Researcher: How does a binder hold a surface where acidic and greasy side chains lie together across strands, a helix and a loop? Covering the greasy ones risks taking water away from the charges. The site is on a UPF0033 domain-containing protein from Anaerolineaceae, and the binder is a nanobody.

The target sequence is MSFDSFDAEQDCLGLSCPMVLLKTRSAMKKLEVAQVLKMVTTDPNAVLDVEAWTSGLGHELLGCEQDGDIFTFFIRKNR

The starting nanobody is DVQLVESGGGLVNPGGSLRLSCAASGRTSTILLTGWFRQAPGKEREFVVAINLYDKTYDAVSLEGRFTISRDNAKNTVYLQINSLRPEDTAVYYCASGKSWIKGLVSRPSSYDYWGQGTLVTVSS

A model of the two together, with the target as the first chain:
Amino acid sequence: MSFDSFDAEQDCLGLSCPMVLLKTRSAMKKLEVAQVLKMVTTDPNAVLDVEAWTSGLGHELLGCEQDGDIFTFFIRKNR
Amino acid sequence: DVQLVESGGGLVNPGGSLRLSCAASGRTSTILLTGWFRQAPGKEREFVVAINLYDKTYDAVSLEGRFTISRDNAKNTVYLQINSLRPEDTAVYYCASGKSWIKGLVSRPSSYDYWGQGTLVTVSS
Repeated sequence: MSFDSFDAEQDCLGLSCPMVLLKTRSAMKKLEVAQVLKMVTTDPNAVLDVEAWTSGLGHELLGCEQDGDIFTFFIRKNR
Repeated sequence: DVQLVESGGGLVNPGGSLRLSCAASGRTSTILLTGWFRQAPGKEREFVVAINLYDKTYDAVSLEGRFTISRDNAKNTVYLQINSLRPEDTAVYYCASGKSWIKGLVSRPSSYDYWGQGTLVTVSS
């Protein structure tokens, strides 16, 4: 099961946690409300934190997919 | 690559409680979603409750909060607590797990990649 659509993509493969958050936040700032960001990362520490910081920014984590070491997150801009 | 084994089913009186267990083995680090389904005789498999990797829970509204899911990561085990049992709760209960979690789709069997063999719960009438 995977998502059918998204409005922008942020590639964070090979990056570690502070950079993953910073790039994701910057990408979210460019979206309109209700738009969805697809973010991909290989950092398992980012996975632990993604739900908390997306909620803290006023956005919503819609889903997570895992394929091997790659995690894909879909984040909707709520504000 | 993930095996799920349910346990804890049995015969119970109406109004009673029961706790089912779902023990996971194999590549358990790939589990992002675990759910419980049930199938009564002559009926289609029905969503009961689920929990994702962030401990967010989802339950079927029609079950009135009588079903509670929890997780013990140290034991790779997910539990289903069933309270105020009724004869209509008689069913085979299945544990399932998935490599993806998508809001709004957790109640679909297609969101789950691995299934246990089920455990029978019988509520006397």

Modeller: The structures, and every verdict on whether binding rises, falls or holds, come from computation rather than measurement. Numbering is sequential along each chain, with no antibody scheme. All mutations are in the nanobody, and each mutant is compared with the best design so far, the reference.

Researcher: In CDR3, I102 rests against target S2 and F3. What does I102Y do?

Modeller: It ranks better and becomes the reference. The tyrosine lies against target F3, G63, E65 and F74 and hydrogen-bonds to E65. A ring with a polar tip probably suits this mix of aromatic and acidic neighbours.

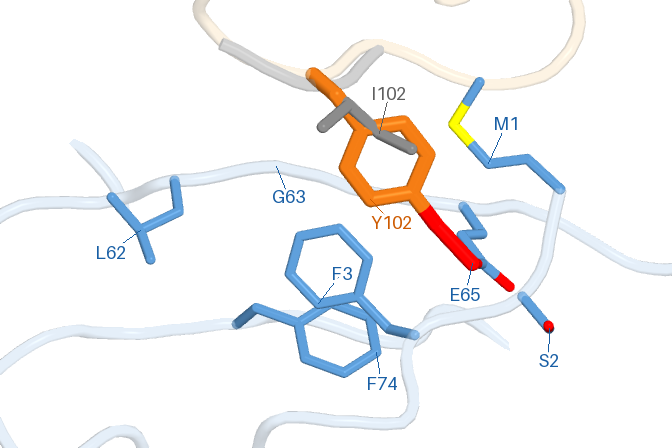
I102Y beside target F3, G63, E65 and F74, with the old side chain gray, the new one orange and target residues blue. Only one of the repeated predictions is pictured each time, with dashes for its possible hydrogen bonds; the discussion ignores those that don't recur across predictions.

Researcher: What about T30R+L32K+K103H? In CDR1, T30 grazes target Q66, and L32 covers C64, E65 and Q66. In CDR3, K103 forms a salt bridge with target E60 and pairs backbones with L62.

Modeller: It ranks far worse, with no reliable binding arrangement. Putting a charge on the leucine's patch or losing the salt bridge could be responsible, but the mutations can't be separated.

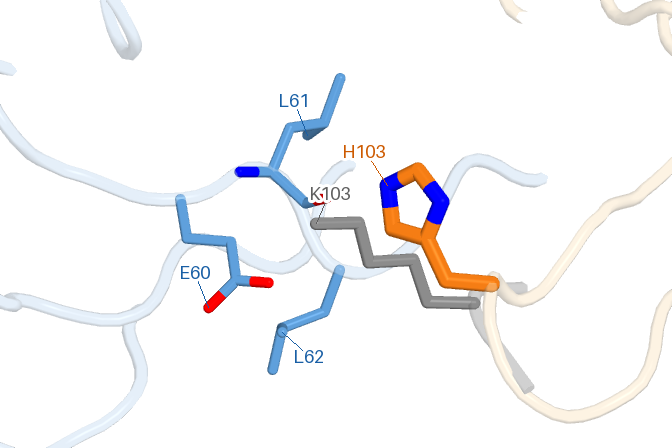
K103H overlaid on the reference pose, near target E60, L61 and L62.

Researcher: L105, also in CDR3, touches target M1. How does L105Y fare?

Modeller: It is predicted to be tolerated, leaving the reference unchanged. Tyrosine also touches M1, so the larger side chain seems to find nothing extra.

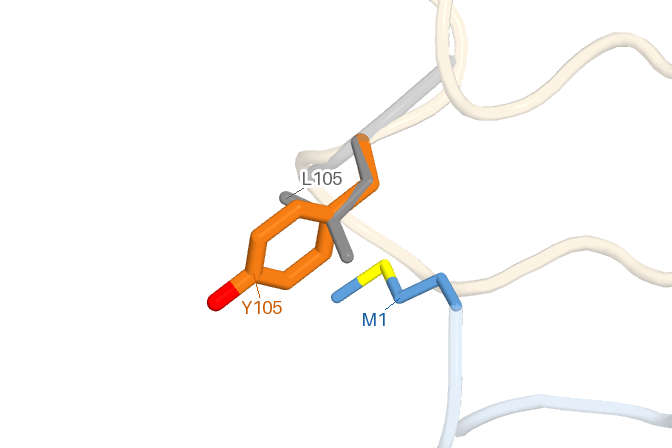
L105Y beside target M1.

Researcher: K56 in CDR2 has no lasting contact with the target. And K56R?

Modeller: It ranks about the same and isn't kept. Arginine forms a salt bridge with target E51, but water may compete well enough to cancel the gain.

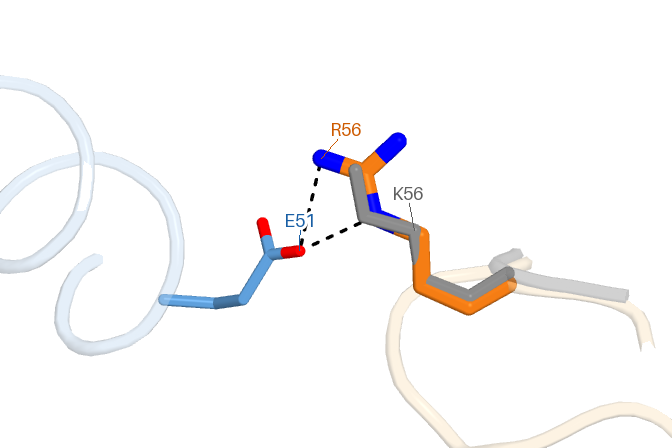
K56R beside target E51.

Researcher: Consider S29R+Y102T+K103Q. S29 in CDR1 brushes target Q66, Y102 spans F3, G63, E65 and F74, and K103 pairs with E60.

Modeller: This mutant underperforms in silico. R29 still only brushes Q66, and T102 retains just F3. Q103 keeps the backbone bond to target L62 and leans on that residue, but the salt bridge is gone. Lost packing, lost charge pairing or both could explain the drop.

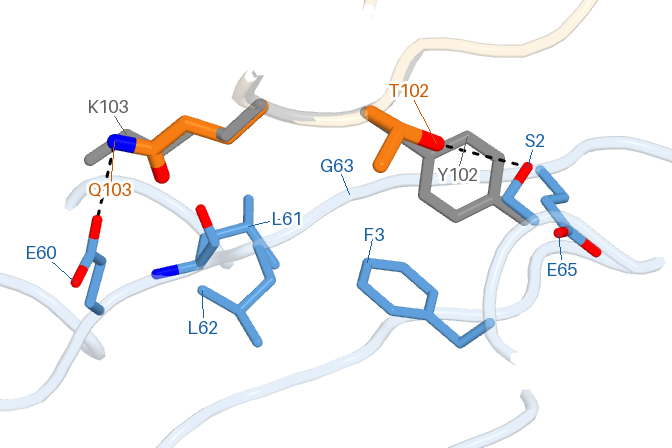
Y102T and K103Q near target F3, E60, L62 and E65.

Researcher: How about K99G+S100T+Y102R, all in CDR3? K99 pairs backbones with target Q66, S100 lies against E65, and Y102 has its aromatic contacts and its bond to E65.

Modeller: It ranks worse. G99 and T100 preserve the old contacts, while R102 touches target F3 and forms a salt bridge with E65. That may not repay the lost ring packing, or glycine may loosen the loop.

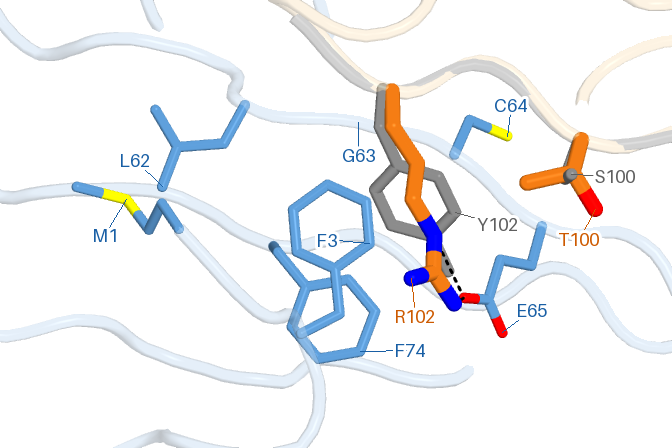
Y102R and S100T near target F3, E65 and F74.

Researcher: What happens with Y102G alone, replacing the ring that sits against target F3, G63, E65 and F74?

Modeller: The mutation is predicted to be damaging. Glycine only skims target M1, F3, L62 and G63, which suggests that this position needs a side chain to fill the space.

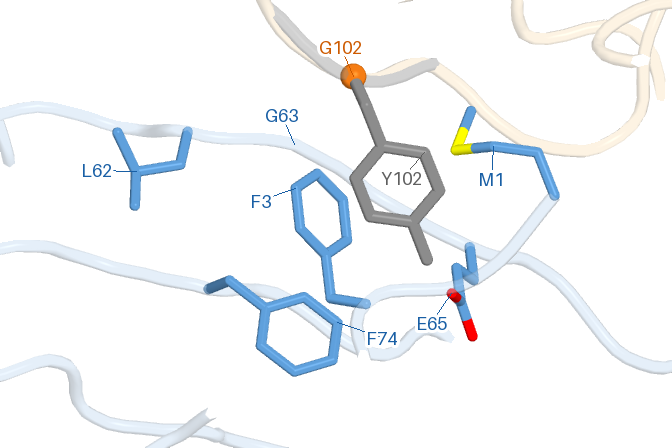
Y102G near target F3, G63, E65 and F74.

Researcher: L32 covers target C64, E65 and Q66. What is the verdict on L32F?

Modeller: It comes out roughly level, so leucine stays. Phenylalanine keeps those contacts and reaches target F71. Apparently either hydrophobic side chain covers the patch adequately.

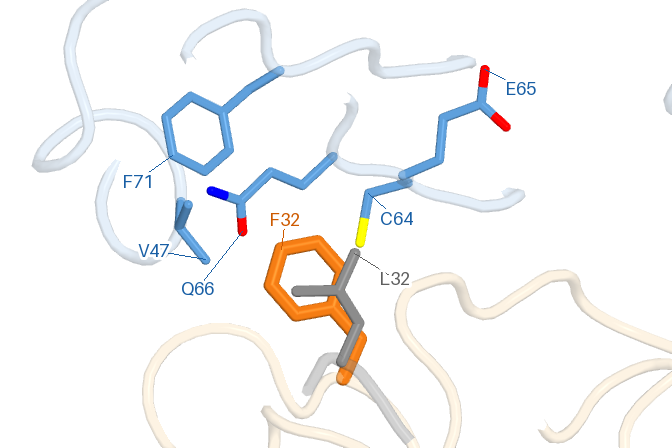
L32F near target C64, E65, Q66 and F71.

Researcher: Take K99N+S100R+Y102R. Again, K99 bonds to the backbone of target Q66, S100 touches E65, and Y102 spans F3, G63, E65 and F74.

Modeller: It outperforms the reference in silico, and all three mutations carry forward. N99 keeps the backbone pairing and adds a hydrogen bond to the main chain of target Q66. R100 lies against F3 and E65. R102 now hydrogen-bonds to the backbone of target S2, F3 and S5 and contacts F3, L62 and F74.

Y102R also appeared in a mutant that ranked worse, so context matters. Perhaps R100, by occupying E65, steers R102 toward the target's N-terminal loop, where backbone carbonyls suit arginine's hydrogen-bond donors. The gain belongs to the combination.

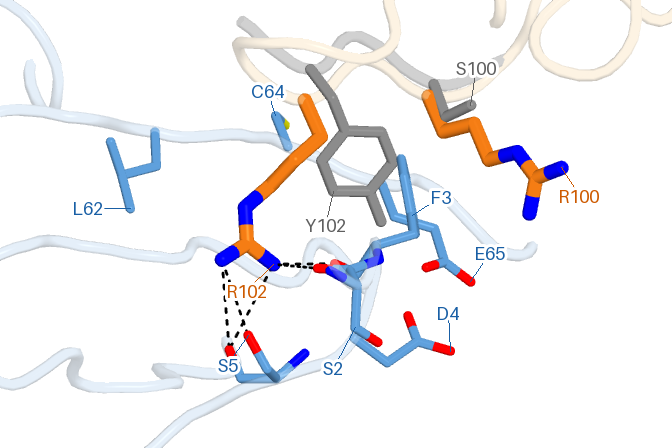
Y102R and S100R near target S2, F3, S5, L62 and E65.

Researcher: L53 in CDR2 makes only glancing contact with target V47. What does L53N do?

Modeller: It is predicted to be advantageous and joins the reference. Asparagine merely grazes target C64, and binder R102 loses its contact with F74, so the contacts don't explain the improvement.

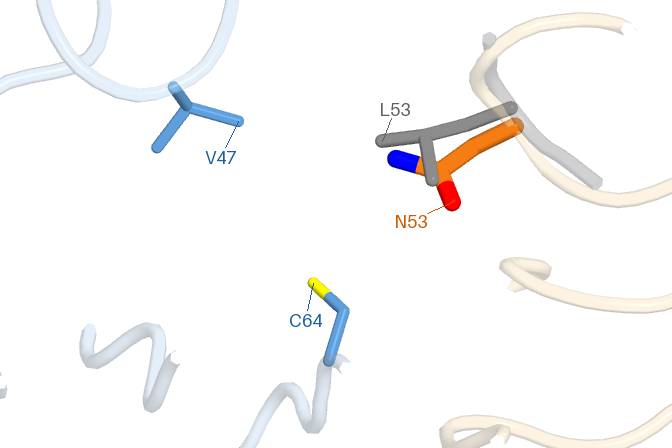
L53N near target V47 and C64.

Researcher: R100 lies against target F3 and E65. How does R100L compare?

Modeller: It ranks far worse. The nanobody shifts on the target, leaving leucine just brushing V47 and C64. Binder R102 loses hydrogen bonds to target F3 and S5 and its packing against L62. Arginine at 100 probably helps position the whole loop, with a long stem for F3 and a charge that suits E65.

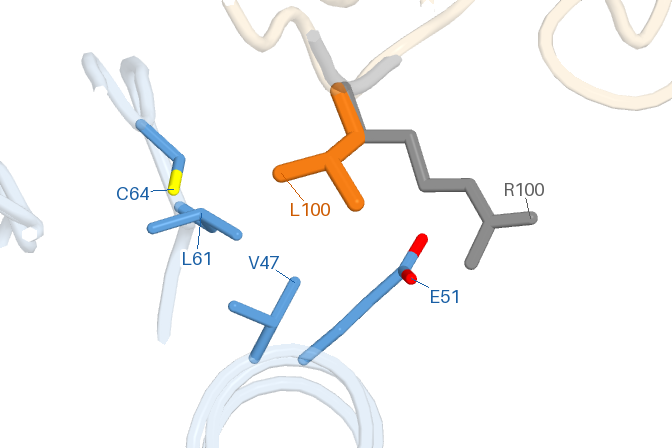
R100L with the old binder overlaid on the new pose, near target V47, E51, L61 and C64.

Researcher: T30 only skims target Q66. And T30I?

Modeller: It is predicted to be neutral and isn't adopted. Isoleucine skims Q66 too, so the position seems too peripheral for added hydrophobicity to count.

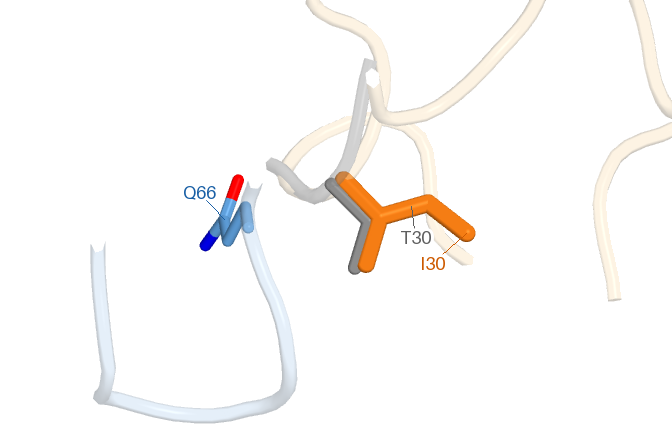
T30I beside target Q66.

Researcher: Y54 in CDR2 hydrogen-bonds to the backbone of target V47 and nestles against E51, L61 and F73. What about Y54K?

Modeller: It underperforms badly in silico. Lysine keeps the hydrogen bond but loses all that packing. The ring's fit between the target's helix and strands likely matters more than offering a positive charge to E51.

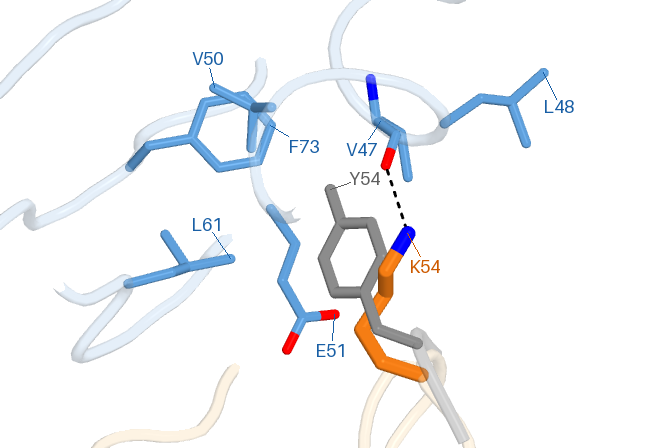
Y54K near target V47, E51, L61 and F73.

Researcher: What of L32Q+N53R+R100L? L32 now covers target C64, E65, Q66 and F71, N53 grazes C64, and R100 meets F3 and E65.

Modeller: It ranks far below the reference, and the model cannot place it dependably. R100L was very costly alone and may be enough to explain this, so the other mutations can't be judged.

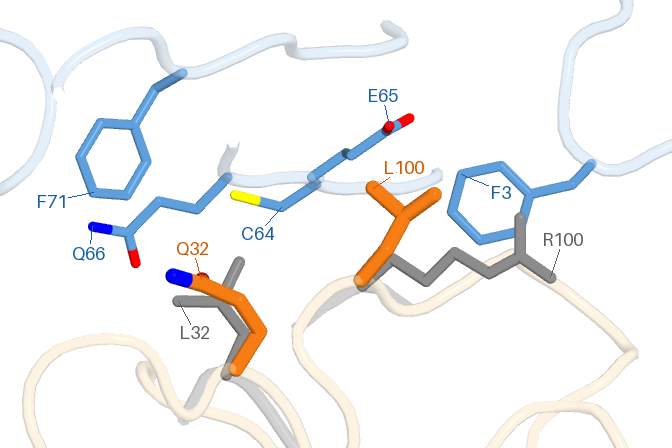
R100L and L32Q overlaid on the reference pose, near target F3, E65, Q66 and F71.

Researcher: Then Y54P+R100K+R102P? Y54 sits against target V47, E51, L61 and F73, R100 against F3 and E65, and R102 bonds to F3 and S5 while touching L62.

Modeller: The set is predicted to be severely damaging, and no trustworthy complex emerges. Proline can replace neither the ring nor arginine's hydrogen bonds, and may distort both loops. Whether lysine alone could serve at 100 remains open.

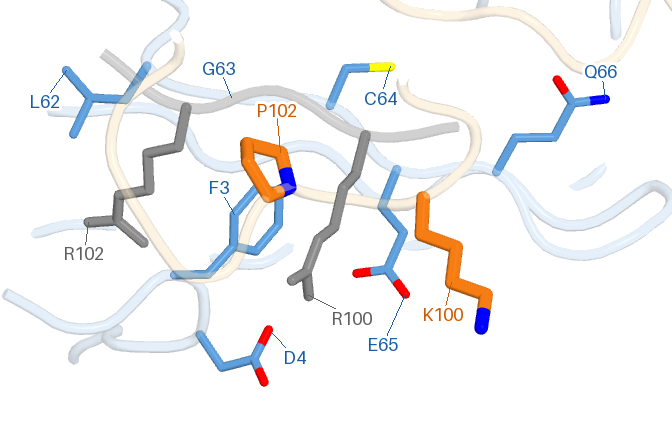
R102P and R100K overlaid on the reference pose, near target F3, L62 and E65.

Researcher: L105 now touches target M1 and F3. How does L105I do?

Modeller: It is predicted to be tolerated, with no gain, so leucine remains. Isoleucine keeps F3 and gives up M1. Together with the tyrosine result, this suggests that exact shape matters little here.

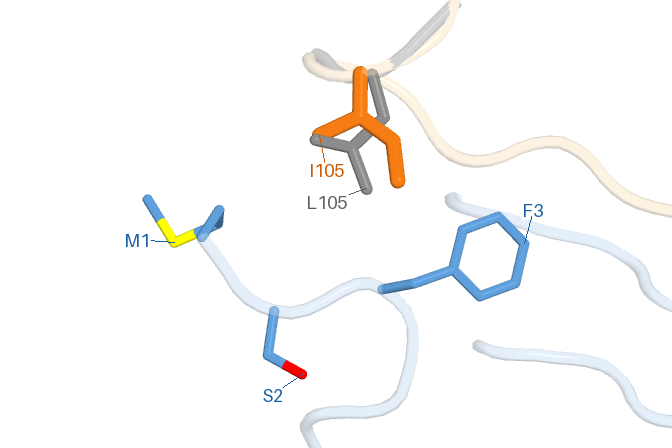
L105I near target M1, S2 and F3.

Researcher: N53L+R100S+R102I restores starting residues. N53 grazes target C64, R100 meets F3 and E65, and R102 holds F3, S5 and L62. Where does it land?

Modeller: It ranks far worse. L53 brushes target V47, S100 touches only E65, and I102 rests on M1 and F3 without the hydrogen bonds. Binder N99 loses its extra bond to Q66, and L105 loses F3. K99N is the only difference left from the start, so it appears unable to sustain the improved interface alone.

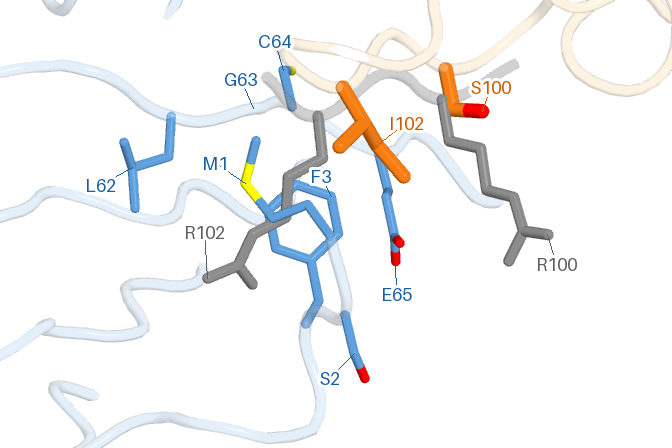
R102I and R100S near target M1, F3, L62 and E65.

Researcher: Which design is best overall?

Modeller: The one carrying L53N+K99N+S100R+I102R. It ranks far better than the start, and its interface is predicted with confidence.

Its sequence is DVQLVESGGGLVNPGGSLRLSCAASGRTSTILLTGWFRQAPGKEREFVVAINNYDKTYDAVSLEGRFTISRDNAKNTVYLQINSLRPEDTAVYYCASGNRWRKGLVSRPSSYDYWGQGTLVTVSS

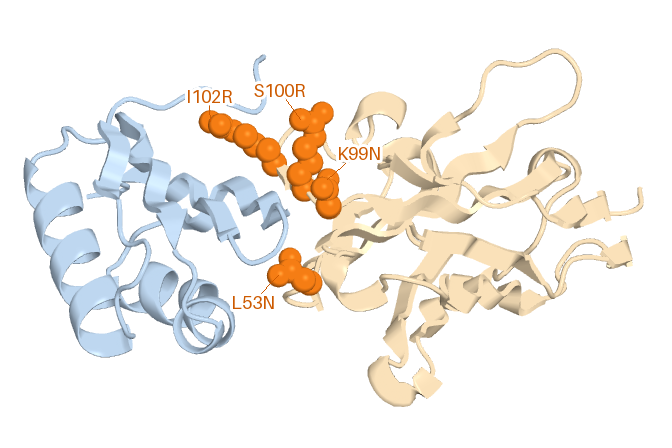
The final complex, with the target pale blue, the binder pale orange and side chains that differ from the start as orange spheres.

Researcher: So what does this target want from a binder?

Modeller: The predictions favor a CDR3 that runs along the target's strand, with binder N99, W101 and K103 pairing backbones with target Q66, C64 and L62. W101 also covers target L61 through C64, and K103 forms a salt bridge with E60 despite the like charge of R76 nearby. Neither was mutated alone, so their importance is inferred.

The favored side chains combine packing with polar chemistry: arginine at 100 against target F3 and E65, arginine at 102 bonding to the N-terminal loop, and tyrosine at 54 against V47, E51, L61 and F73. Arginine at 102 is favored in the company of N99 and R100, while tyrosine helped in the original loop. Asparagine is preferred to leucine at 53, for unclear reasons. Positions 32 and 105 accept the hydrophobic alternatives tried, and the changes at 30 and 56 alone made little difference.

The predictions argue against lysine at 54, leucine at 100 and a stripped side chain at 102. They also warn against counting on a new salt bridge, since neither the one to target E51 nor the one to E65 came with a better ranking.